How does a small protein hold a surface that is greasy in one place and acidic in the next? That is the problem posed by the nuclease inhibitor NuiA-like protein from Adhaeribacter, the target here. Its site offers a hydrophobic patch, built from residues such as F24, L26, F85, I86, M89 and V90, with the acids E28, E30, D78, D81 and D83 close by. A binder has to bury oily side chains against the first and find polar or charged partners for the second.

The binder is a nanobody, a single antibody domain that reaches its target mainly through three loops, CDR1, CDR2 and CDR3. Structures and outcomes alike are computed: a model judges each change in binding from predicted interfaces, and nothing is measured. Residues are numbered sequentially along each chain.

Target sequence: MAEVNAPAVDIFMKNLQERCEGLFYLSESEYPLEPIILEVSDTAAVTNADVLKLAGQPEDAPVEVVDLPYFLRNQTADVPDPDEFIQTMVQRFRDLQAFLLAQLQEVKVYRIGRREIQVYALGKLNQSQLAGFKTTSVET
Starting nanobody: DVQLQASGGGSVQAGGSLRLSCVASQNTYIFRALGWYRQVPGSQRERVALIFAGVTDYAGSVEGRFTISRDNAKNSIYLQMNNLKPEDSAVYYCRAVDDSDYWGQGTQVTVSS

Backbone model:
């Protein structure tokens, strides 16, 4: 597990913020990707219940966990005959995915609830912090 | 099988306005990209205005004059074209993209001086 001190955490979060800026997750809605960092007692012991509590979600909310490439499959997939704008947007999602997978350990995407799904893409930044992004996926 | 029907073209004098419409046979919010392209004979199609997952982009030549919008209730996208110039004369095509690429049949815009 990569261990990062406070100045490196600030640099990571600044890079994450820049990479998320202006990006939206496309579902039946378009919600922004919002960078987040969460404090935990021990990232090696985090459970779905811990994530629900940190996210302010009900204890009994349904949780589905998927990997990041699967979650972003529609944002990172090739586009037929792309113009420069489309290709730039696809590349931004690819770069964000690669950044998270390279900088974080055990990245998981927690999909919480039904219909208006609260999404937390989180990986281990160090022993006490999870980082990544949150968004909303509308699926009716 | 998605079908796109473009309309609203016509002839106008320079400085005039037109509004193009594109109606999709399915909900438009599921497409990764939606927008308008145009083509002058002998040239490649060029991007005019595009929505990619809520982010809009305009060609520099039309920025400030054209506005793309979407009405999900009508499965439609629109292109409001103001202060039209002869250089805007072209066939305008709407496009929708998911895993496949869908194009409307085009609508002619002719701007005379």
């Amino acid at each position: 597990m990569a261990e990062v001190n406070a100045p490196a955490v600030d640099i990571f979060m600044k890079n994450l913020q820049e990479r998320c800026e202006g990006l939206f997750y496309l579902s039946e809605s378009e919600y922004p990707l919002e960078p987040i960092i969460l404090e935990v007692s021990d990232t090696a012991a985090v459970t779905n219940a811990d994530v629900l509590k940190l996210a302010g979600q009900p204890e009994d909310a349904p949780v589905e966990v998927v990997d990041l490439p699967y979650f972003l499959r529609n944002q990172t997939a090739d586009v037929p005959d792309p113009d420069e704008f489309i290709q730039t947007m696809v590349q931004r999602f690819r770069d964000l995915q690669a950044f998270l997978l390279a900088q974080l350990q055990e990245v998981k995407v927690y999909r919480i609830g039904r219909r208006e799904i609260q999404v937390y893409a989180l990986g281990k930044l160090n022993q006490s912090q999870l980082a990544g992004f949150k968004t909303t996926s509308v699926e009716t | 099988d998605v079908q796109l029907q473009a309309s609203g073209g016509g002839s106008v004098q320079a400085g005039g306005s037109l509004r193009l419409s594109c109606v999709a046979s399915q909900n438009t919010y599921i497409f990764r990209a939606l927008g308008w392209y145009r083509q002058v004979p002998g040239s490649q199609r060029e991007r005019v205005a595009l929505i990619f997952a809520g982010v809009t982009d305009y060609a520099g030549s039309v920025e400030g004059r054209f506005t793309i919008s979407r009405d999900n209730a009508k499965n439609s996208i629109y292109l409001q074209m103001n202060n039209l110039k002869p250089e805007d004369s072209a066939v305008y095509y709407c496009r929708a993209v998911d895993d496949s690429d869908y194009w409307g049949q085009g609508t002619q815009v002719t701007v005379s001086s």

In the starting model, CDR2 residues L50, F52 and V55 cover the greasy patch, while the framework arginines R47 and R70 form salt bridges with target D83 and E30. Each round tries one or more replacements on the incumbent, the best design so far.

## Round 1: T28V

T28 sits in CDR1. What happens when its small polar side chain becomes an equally small hydrophobic one?

Prediction: binding is computed to be unchanged, and the incumbent stays. Neither T28 nor V28 has a steady contact with the target. The likely reason is simple: a side chain with no partner has little to gain from a change in polarity.

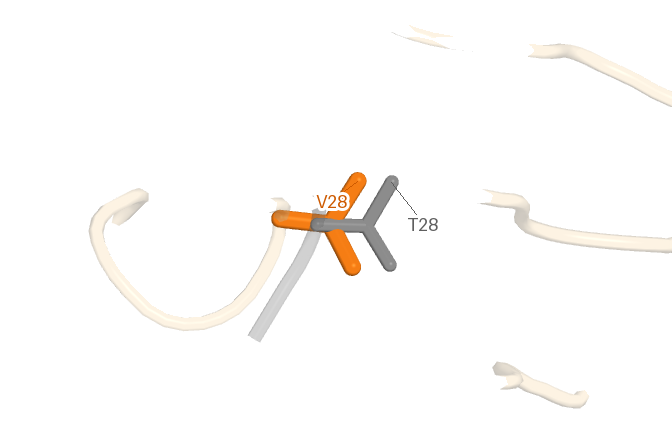
T28V, with the old side chain in gray, the new one in orange and target residues in blue; no target residue is close enough to be drawn. Throughout, dashed lines are the polar contacts of just the one model drawn; the description keeps to bonds found in a majority of the models.

## Round 2: L50V

L50 lies in CDR2, over the greasy patch. Does trimming it to valine, a smaller hydrophobic residue, help or hurt?

Prediction: the replacement is computed to be favorable, and L50V joins the incumbent. V50 still rests against target F85 and I86, as L50 does, and binder Y29 gains contacts with L26 and E30. Perhaps the smaller side chain fits the patch with less crowding, though the contacts don't prove it.

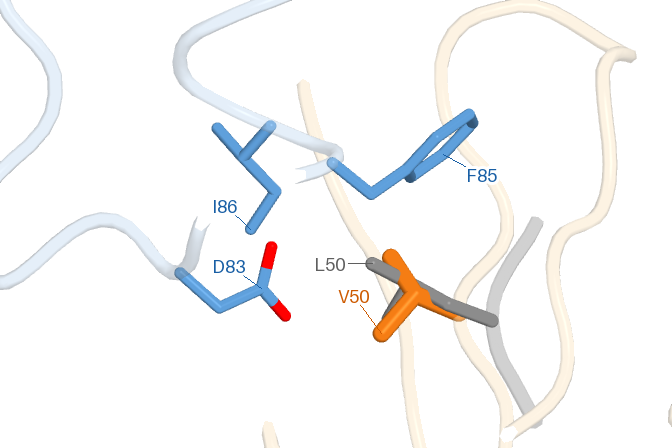
L50V, with target residues D83, F85 and I86.

## Round 3: R32S, A53N and G54K

Here three residues change together, R32 in CDR1 and A53 and G54 in CDR2. Can two polar side chains and a new positive charge serve this acidic neighborhood?

Prediction: the trio is predicted to destabilize the complex strongly, so the incumbent stays. R32 touches target N74 and A77 and hydrogen-bonds to the backbone of A77 and D78; S32 keeps only one such bond, to N74. N53 gains a hydrogen bond to the backbone of F24. K54 lies against F24 and E30, but the bond from G54's own backbone to E30 is gone. A plausible inference is that the new contacts don't repay the lost hydrogen bonds, but the round can't say which replacement does the harm.

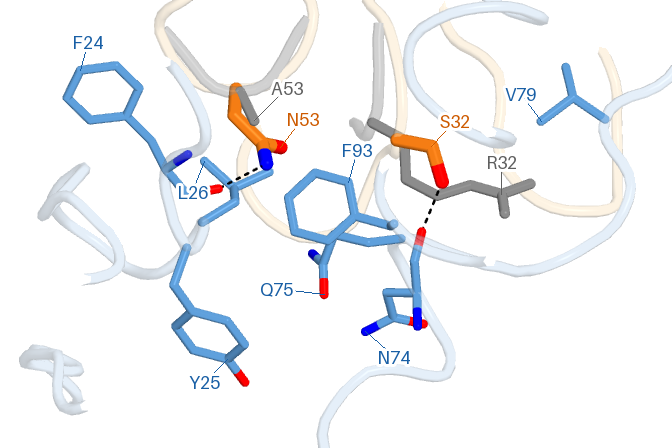
R32S and A53N, with target residues including F24, L26, N74 and Q75.

## Round 4: D98S

D98 belongs to CDR3, and the target is rich in acids. Does swapping this negative charge for a neutral serine matter?

Prediction: predicted affinity is level with the incumbent, which stays. D98 has only a glancing contact with target P80, and S98 has none that lasts. Y29 also loses L26 and E30, and V97 loses P80. Why those losses carry no predicted cost, the contacts don't explain.

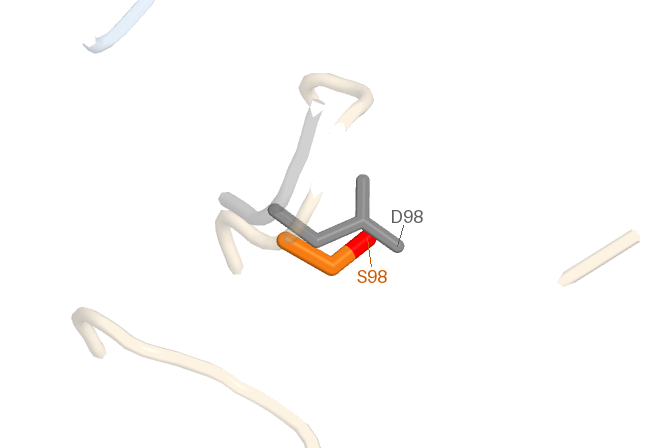
D98S; no target residue is close enough to be drawn.

## Round 5: D57N

D57, in CDR2, sits beside the aromatic ring of target F85. What if asparagine, similar in size but uncharged, takes its place?

Prediction: no real change in binding is computed, and the incumbent stays. N57 keeps the contact with F85, while V97 loses one with V79. The charge itself probably counts for little here, since its neighbor is an uncharged ring.

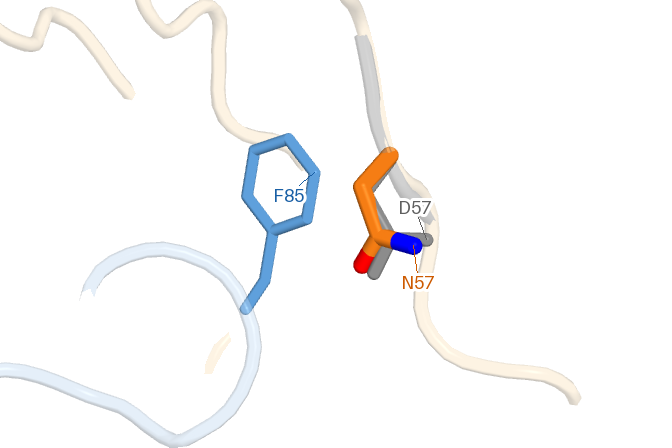
D57N, with target residue F85.

## Round 6: A53E, D57N and D98S

Now D57N and D98S return together, joined by a new replacement in CDR2, A53E. Does the set do anything that its parts do not?

Prediction: predicted binding is stronger, and all three replacements enter the incumbent. E53 settles against target L26, where A53 makes only slight contact. R32 gains contact with Q75, including a hydrogen bond to its backbone, and F52 reaches V79; Y29 gives up L26 and E30. Since D57N and D98S each leave binding unchanged alone, the gain may come from A53E or from the combination. E53's longer side chain plausibly helps by offering more surface to L26.

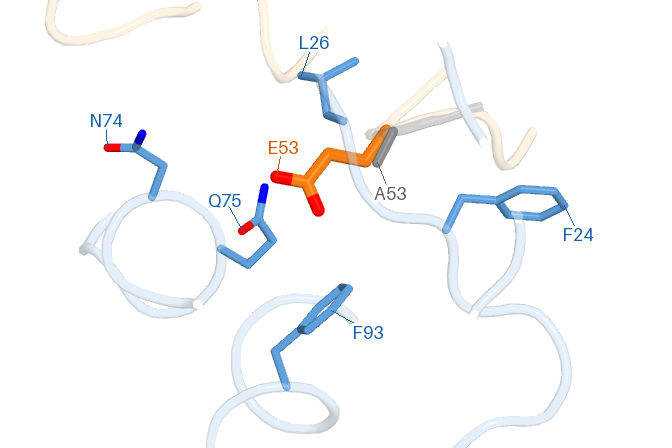
A53E, with target residues F24, L26, N74, Q75 and F93.

## Round 7: Y29P, R32K and E53W

Two CDR1 residues and one in CDR2 change at once. Can a large aromatic side chain at 53 carry the interface while lysine keeps the positive charge at 32?

Prediction: the combination is computed to be highly unfavorable, and the incumbent stays. W53 does spread over target L26, N74, Q75 and F93. But K32 loses every hydrogen bond that R32 makes to the backbone of N74, Q75 and A77, and P29 loses Y29's contact with E28. It seems that added aromatic surface doesn't compensate for the lost polar contacts, although the three effects can't be separated.

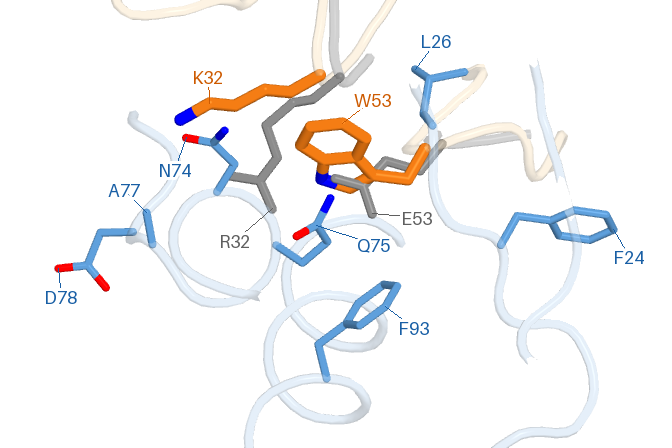
E53W and R32K, with target residues including L26, N74, Q75, A77 and F93.

## Round 8: G54E

G54 sits in CDR2, where its backbone hydrogen-bonds to target E30. What does a glutamate side chain do at this spot?

Prediction: predicted affinity is much lower, and the incumbent stays. E54 touches F24 and E30, but the backbone hydrogen bond disappears and two negative charges now lie close together. Repulsion between E54 and E30 is the likely culprit.

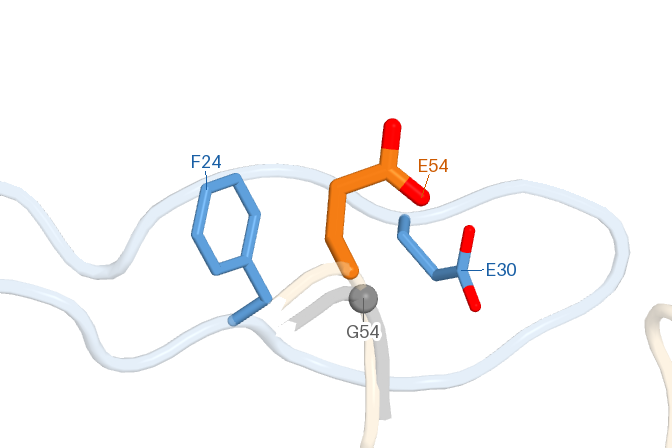
G54E, with target residues F24 and E30.

## Round 9: E53S

Does position 53 need its glutamate, or will a short, neutral serine do?

Prediction: binding is expected to hold steady, so the incumbent stays, E53 included. S53 trades the contact with target L26 for a hydrogen bond to the backbone of F24. Around it, R32 exchanges its contacts with Q75 for others at N74, A77 and D78. One polar contact may simply stand in for the lost packing.

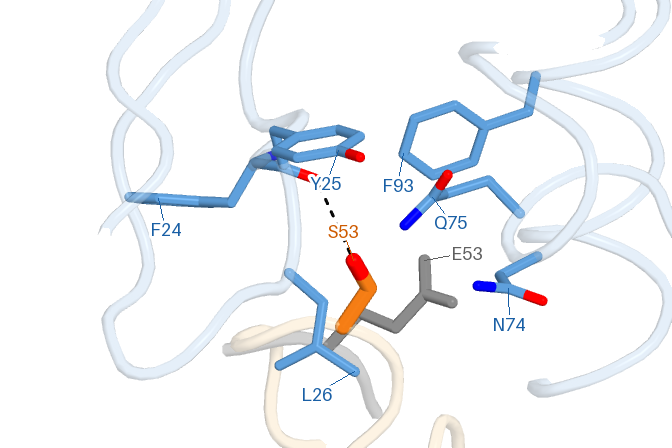
E53S, with target residues including F24, L26, N74 and Q75.

## Round 10: S98T

Position 98 in CDR3 now holds serine. Does threonine, with one extra methyl group, find something to grip?

Prediction: the model sees no meaningful difference, and the incumbent stays. Both side chains only graze target P80. A single methyl group is probably too small an addition to build a new contact here.

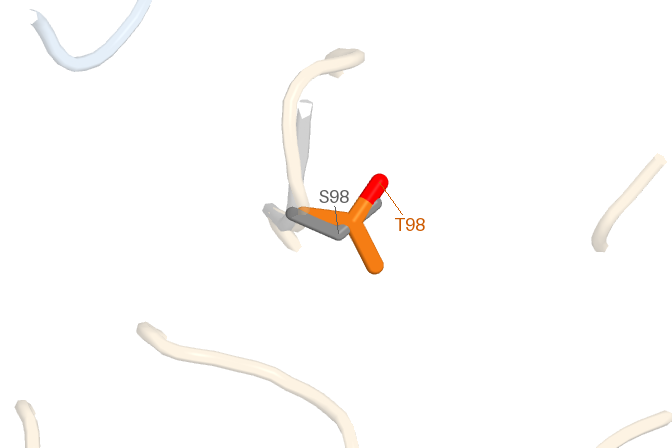
S98T; no target residue is close enough to be drawn.

## Round 11: R32D

What if R32, alone this time, has its charge reversed?

Prediction: the replacement is predicted to destabilize the complex severely, and the incumbent stays. R32's hydrogen bonds to the backbone of target N74, Q75 and A77 all vanish, leaving D32 with a faint contact at N74. New contacts from Y29, A33 and F52 don't rescue it. A short, negative side chain presumably can't replace a long, positive one beside this acidic surface.

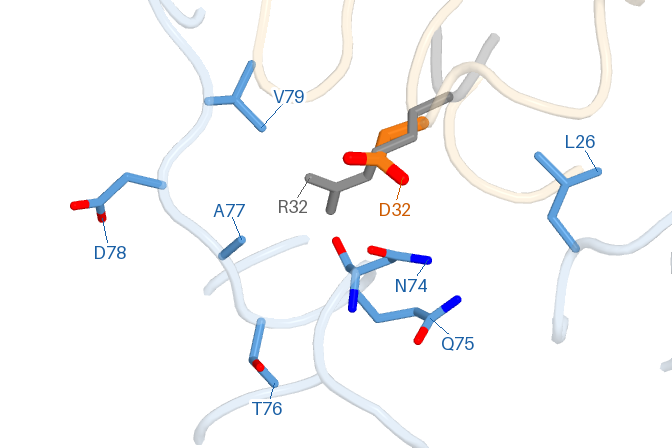
R32D, with target residues including N74, Q75, A77 and D78.

## Round 12: S100R

S100 is in CDR3. Could a long, positively charged arginine here reach one of the target's acids?

Prediction: predicted binding is about equal to the incumbent's, and the incumbent stays. R100, like S100, makes only a slight contact with target P80. A positive charge likely adds little when it finds no acidic partner.

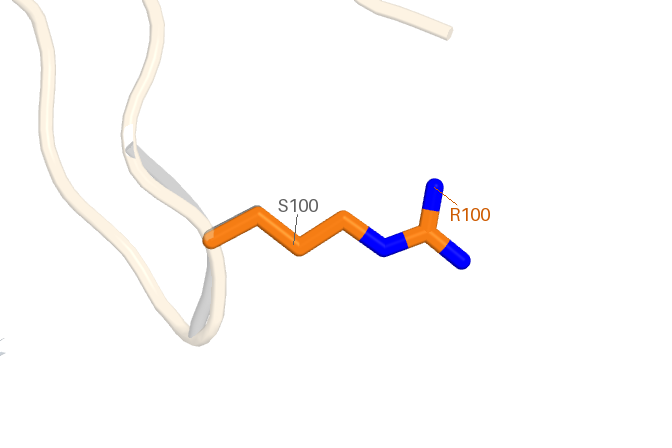
S100R; no target residue is close enough to be drawn.

## Round 13: A33G

A33, in CDR1, has almost no side chain to lose. Does removing its last methyl group make any difference?

Prediction: the replacement is predicted to stabilize the complex, and A33G joins the incumbent. A33's light touch on target I86 goes, while R32 gains contact with L26. Relief of slight crowding is one possible reason, but the contacts alone don't settle it.

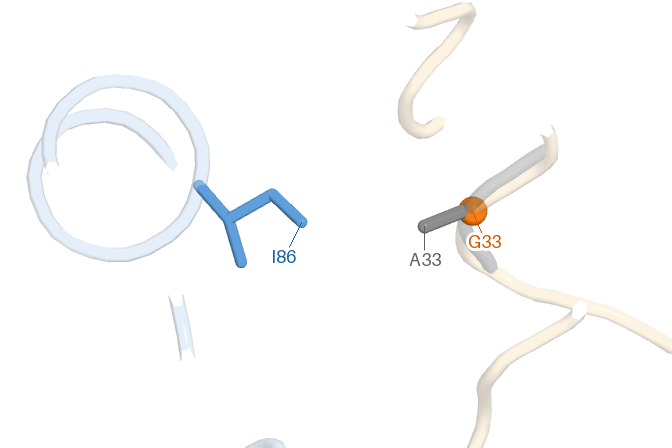
A33G, with target residue I86.

## Round 14: N57S

Position 57 in CDR2 has already held aspartate and asparagine. Is the smaller serine any different?

Prediction: computed binding stays where it is, and so does the incumbent. S57 keeps the contact with target F85. Evidently a small polar side chain is enough to maintain it.

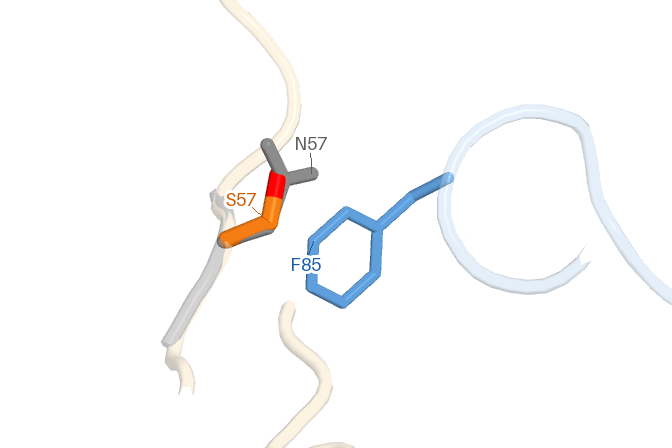
N57S, with target residue F85.

## Round 15: F31P, R32N and D99S

Two neighbors in CDR1 and one residue in CDR3 change together. Can asparagine, polar but short and uncharged, take over at 32?

Prediction: predicted binding is far weaker, and the incumbent stays. N32 keeps a hydrogen bond to the backbone of target N74 but loses those to Q75 and A77, along with R32's contacts with L26 and Q75. P31 and S99 touch the target as lightly as F31 and D99 do. Asparagine's shorter reach may be part of the trouble, though the other two replacements can't be cleared.

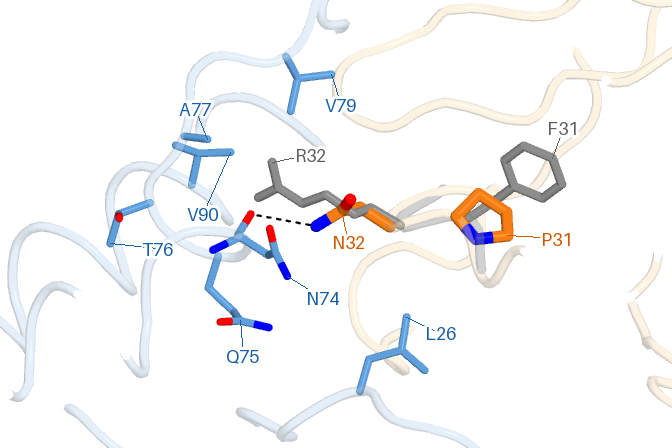
R32N and F31P, with target residues including L26, N74, Q75 and A77.

## Round 16: G33Y, E53N and V97T

One residue changes in each CDR: a bulky tyrosine at 33, a neutral asparagine at 53 and a more polar threonine at 97. Does the interface accommodate them?

Prediction: the set is computed to be deeply unfavorable, and the incumbent stays. The model can't place the changed complex reliably, so there are no trustworthy new contacts to read. What is at stake is E53's contact with target L26 and V97's with V79 and P80. Tyrosine's bulk at 33 is a reasonable suspect, but no more than that.

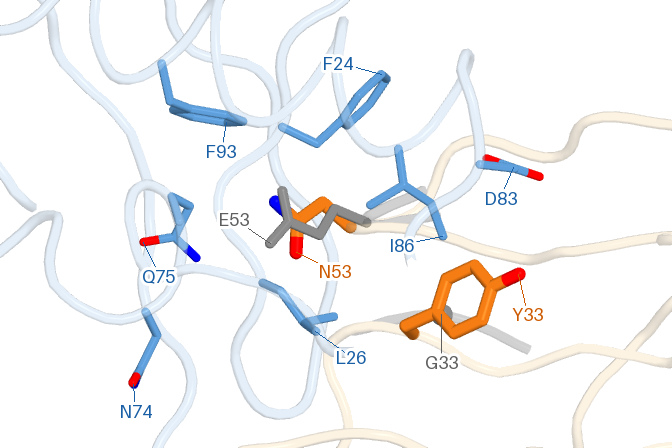
E53N and G33Y, with target residues including L26, Q75, I86 and F93.

## The final design

The last incumbent is the best design overall. It carries A33G, L50V, A53E, D57N and D98S, and its predicted binding is far stronger than the starting nanobody's.

Final nanobody: DVQLQASGGGSVQAGGSLRLSCVASQNTYIFRGLGWYRQVPGSQRERVAVIFEGVTNYAGSVEGRFTISRDNAKNSIYLQMNNLKPEDSAVYYCRAVSDSDYWGQGTQVTVSS

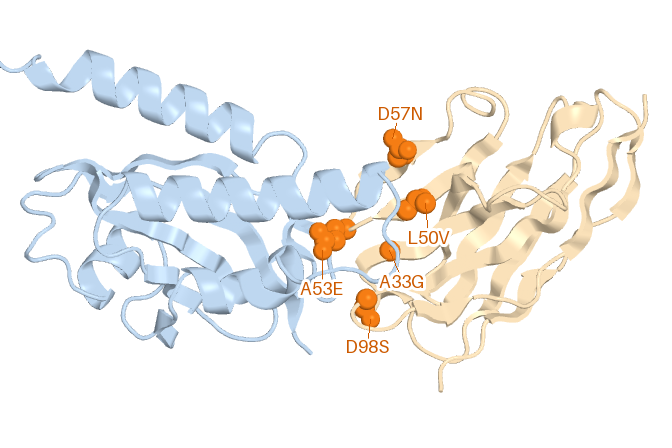
The whole final complex, with the target in pale blue, the binder in pale orange and the side chains that differ from the start as orange spheres.

## What this target wants from a binder

The predictions favor a hydrophobic center in CDR2. F52 and V55 cover the greasy patch throughout and are never replaced, so their importance is inferred from contacts alone. At 50, valine is favored over leucine.

Beside that center, position 32 calls for arginine, whose side chain hydrogen-bonds to the target's backbone around N74 to A77. Aspartate alone is predicted to be very costly; serine, lysine and asparagine appear only in losing combinations, which agree without proving the point.

Position 54 is best left as glycine. Glutamate there is strongly disfavored, and lysine fails in company. Position 33 favors glycine over alanine, and tyrosine there is suspect but not tested alone. At 53, glutamate and serine are predicted to do equally well, while tryptophan and asparagine appear only in losing groups.

Small polar residues suffice at 57, and positions 28, 98 and 100 tolerate the changes tried, so they offer little leverage. The salt bridges from R47 to D83 and from R70 to E30 suit the acidic rim and are worth keeping, though no round tests them. Above all, avoid adding negative charge near E30 or giving up the hydrogen bonds of R32.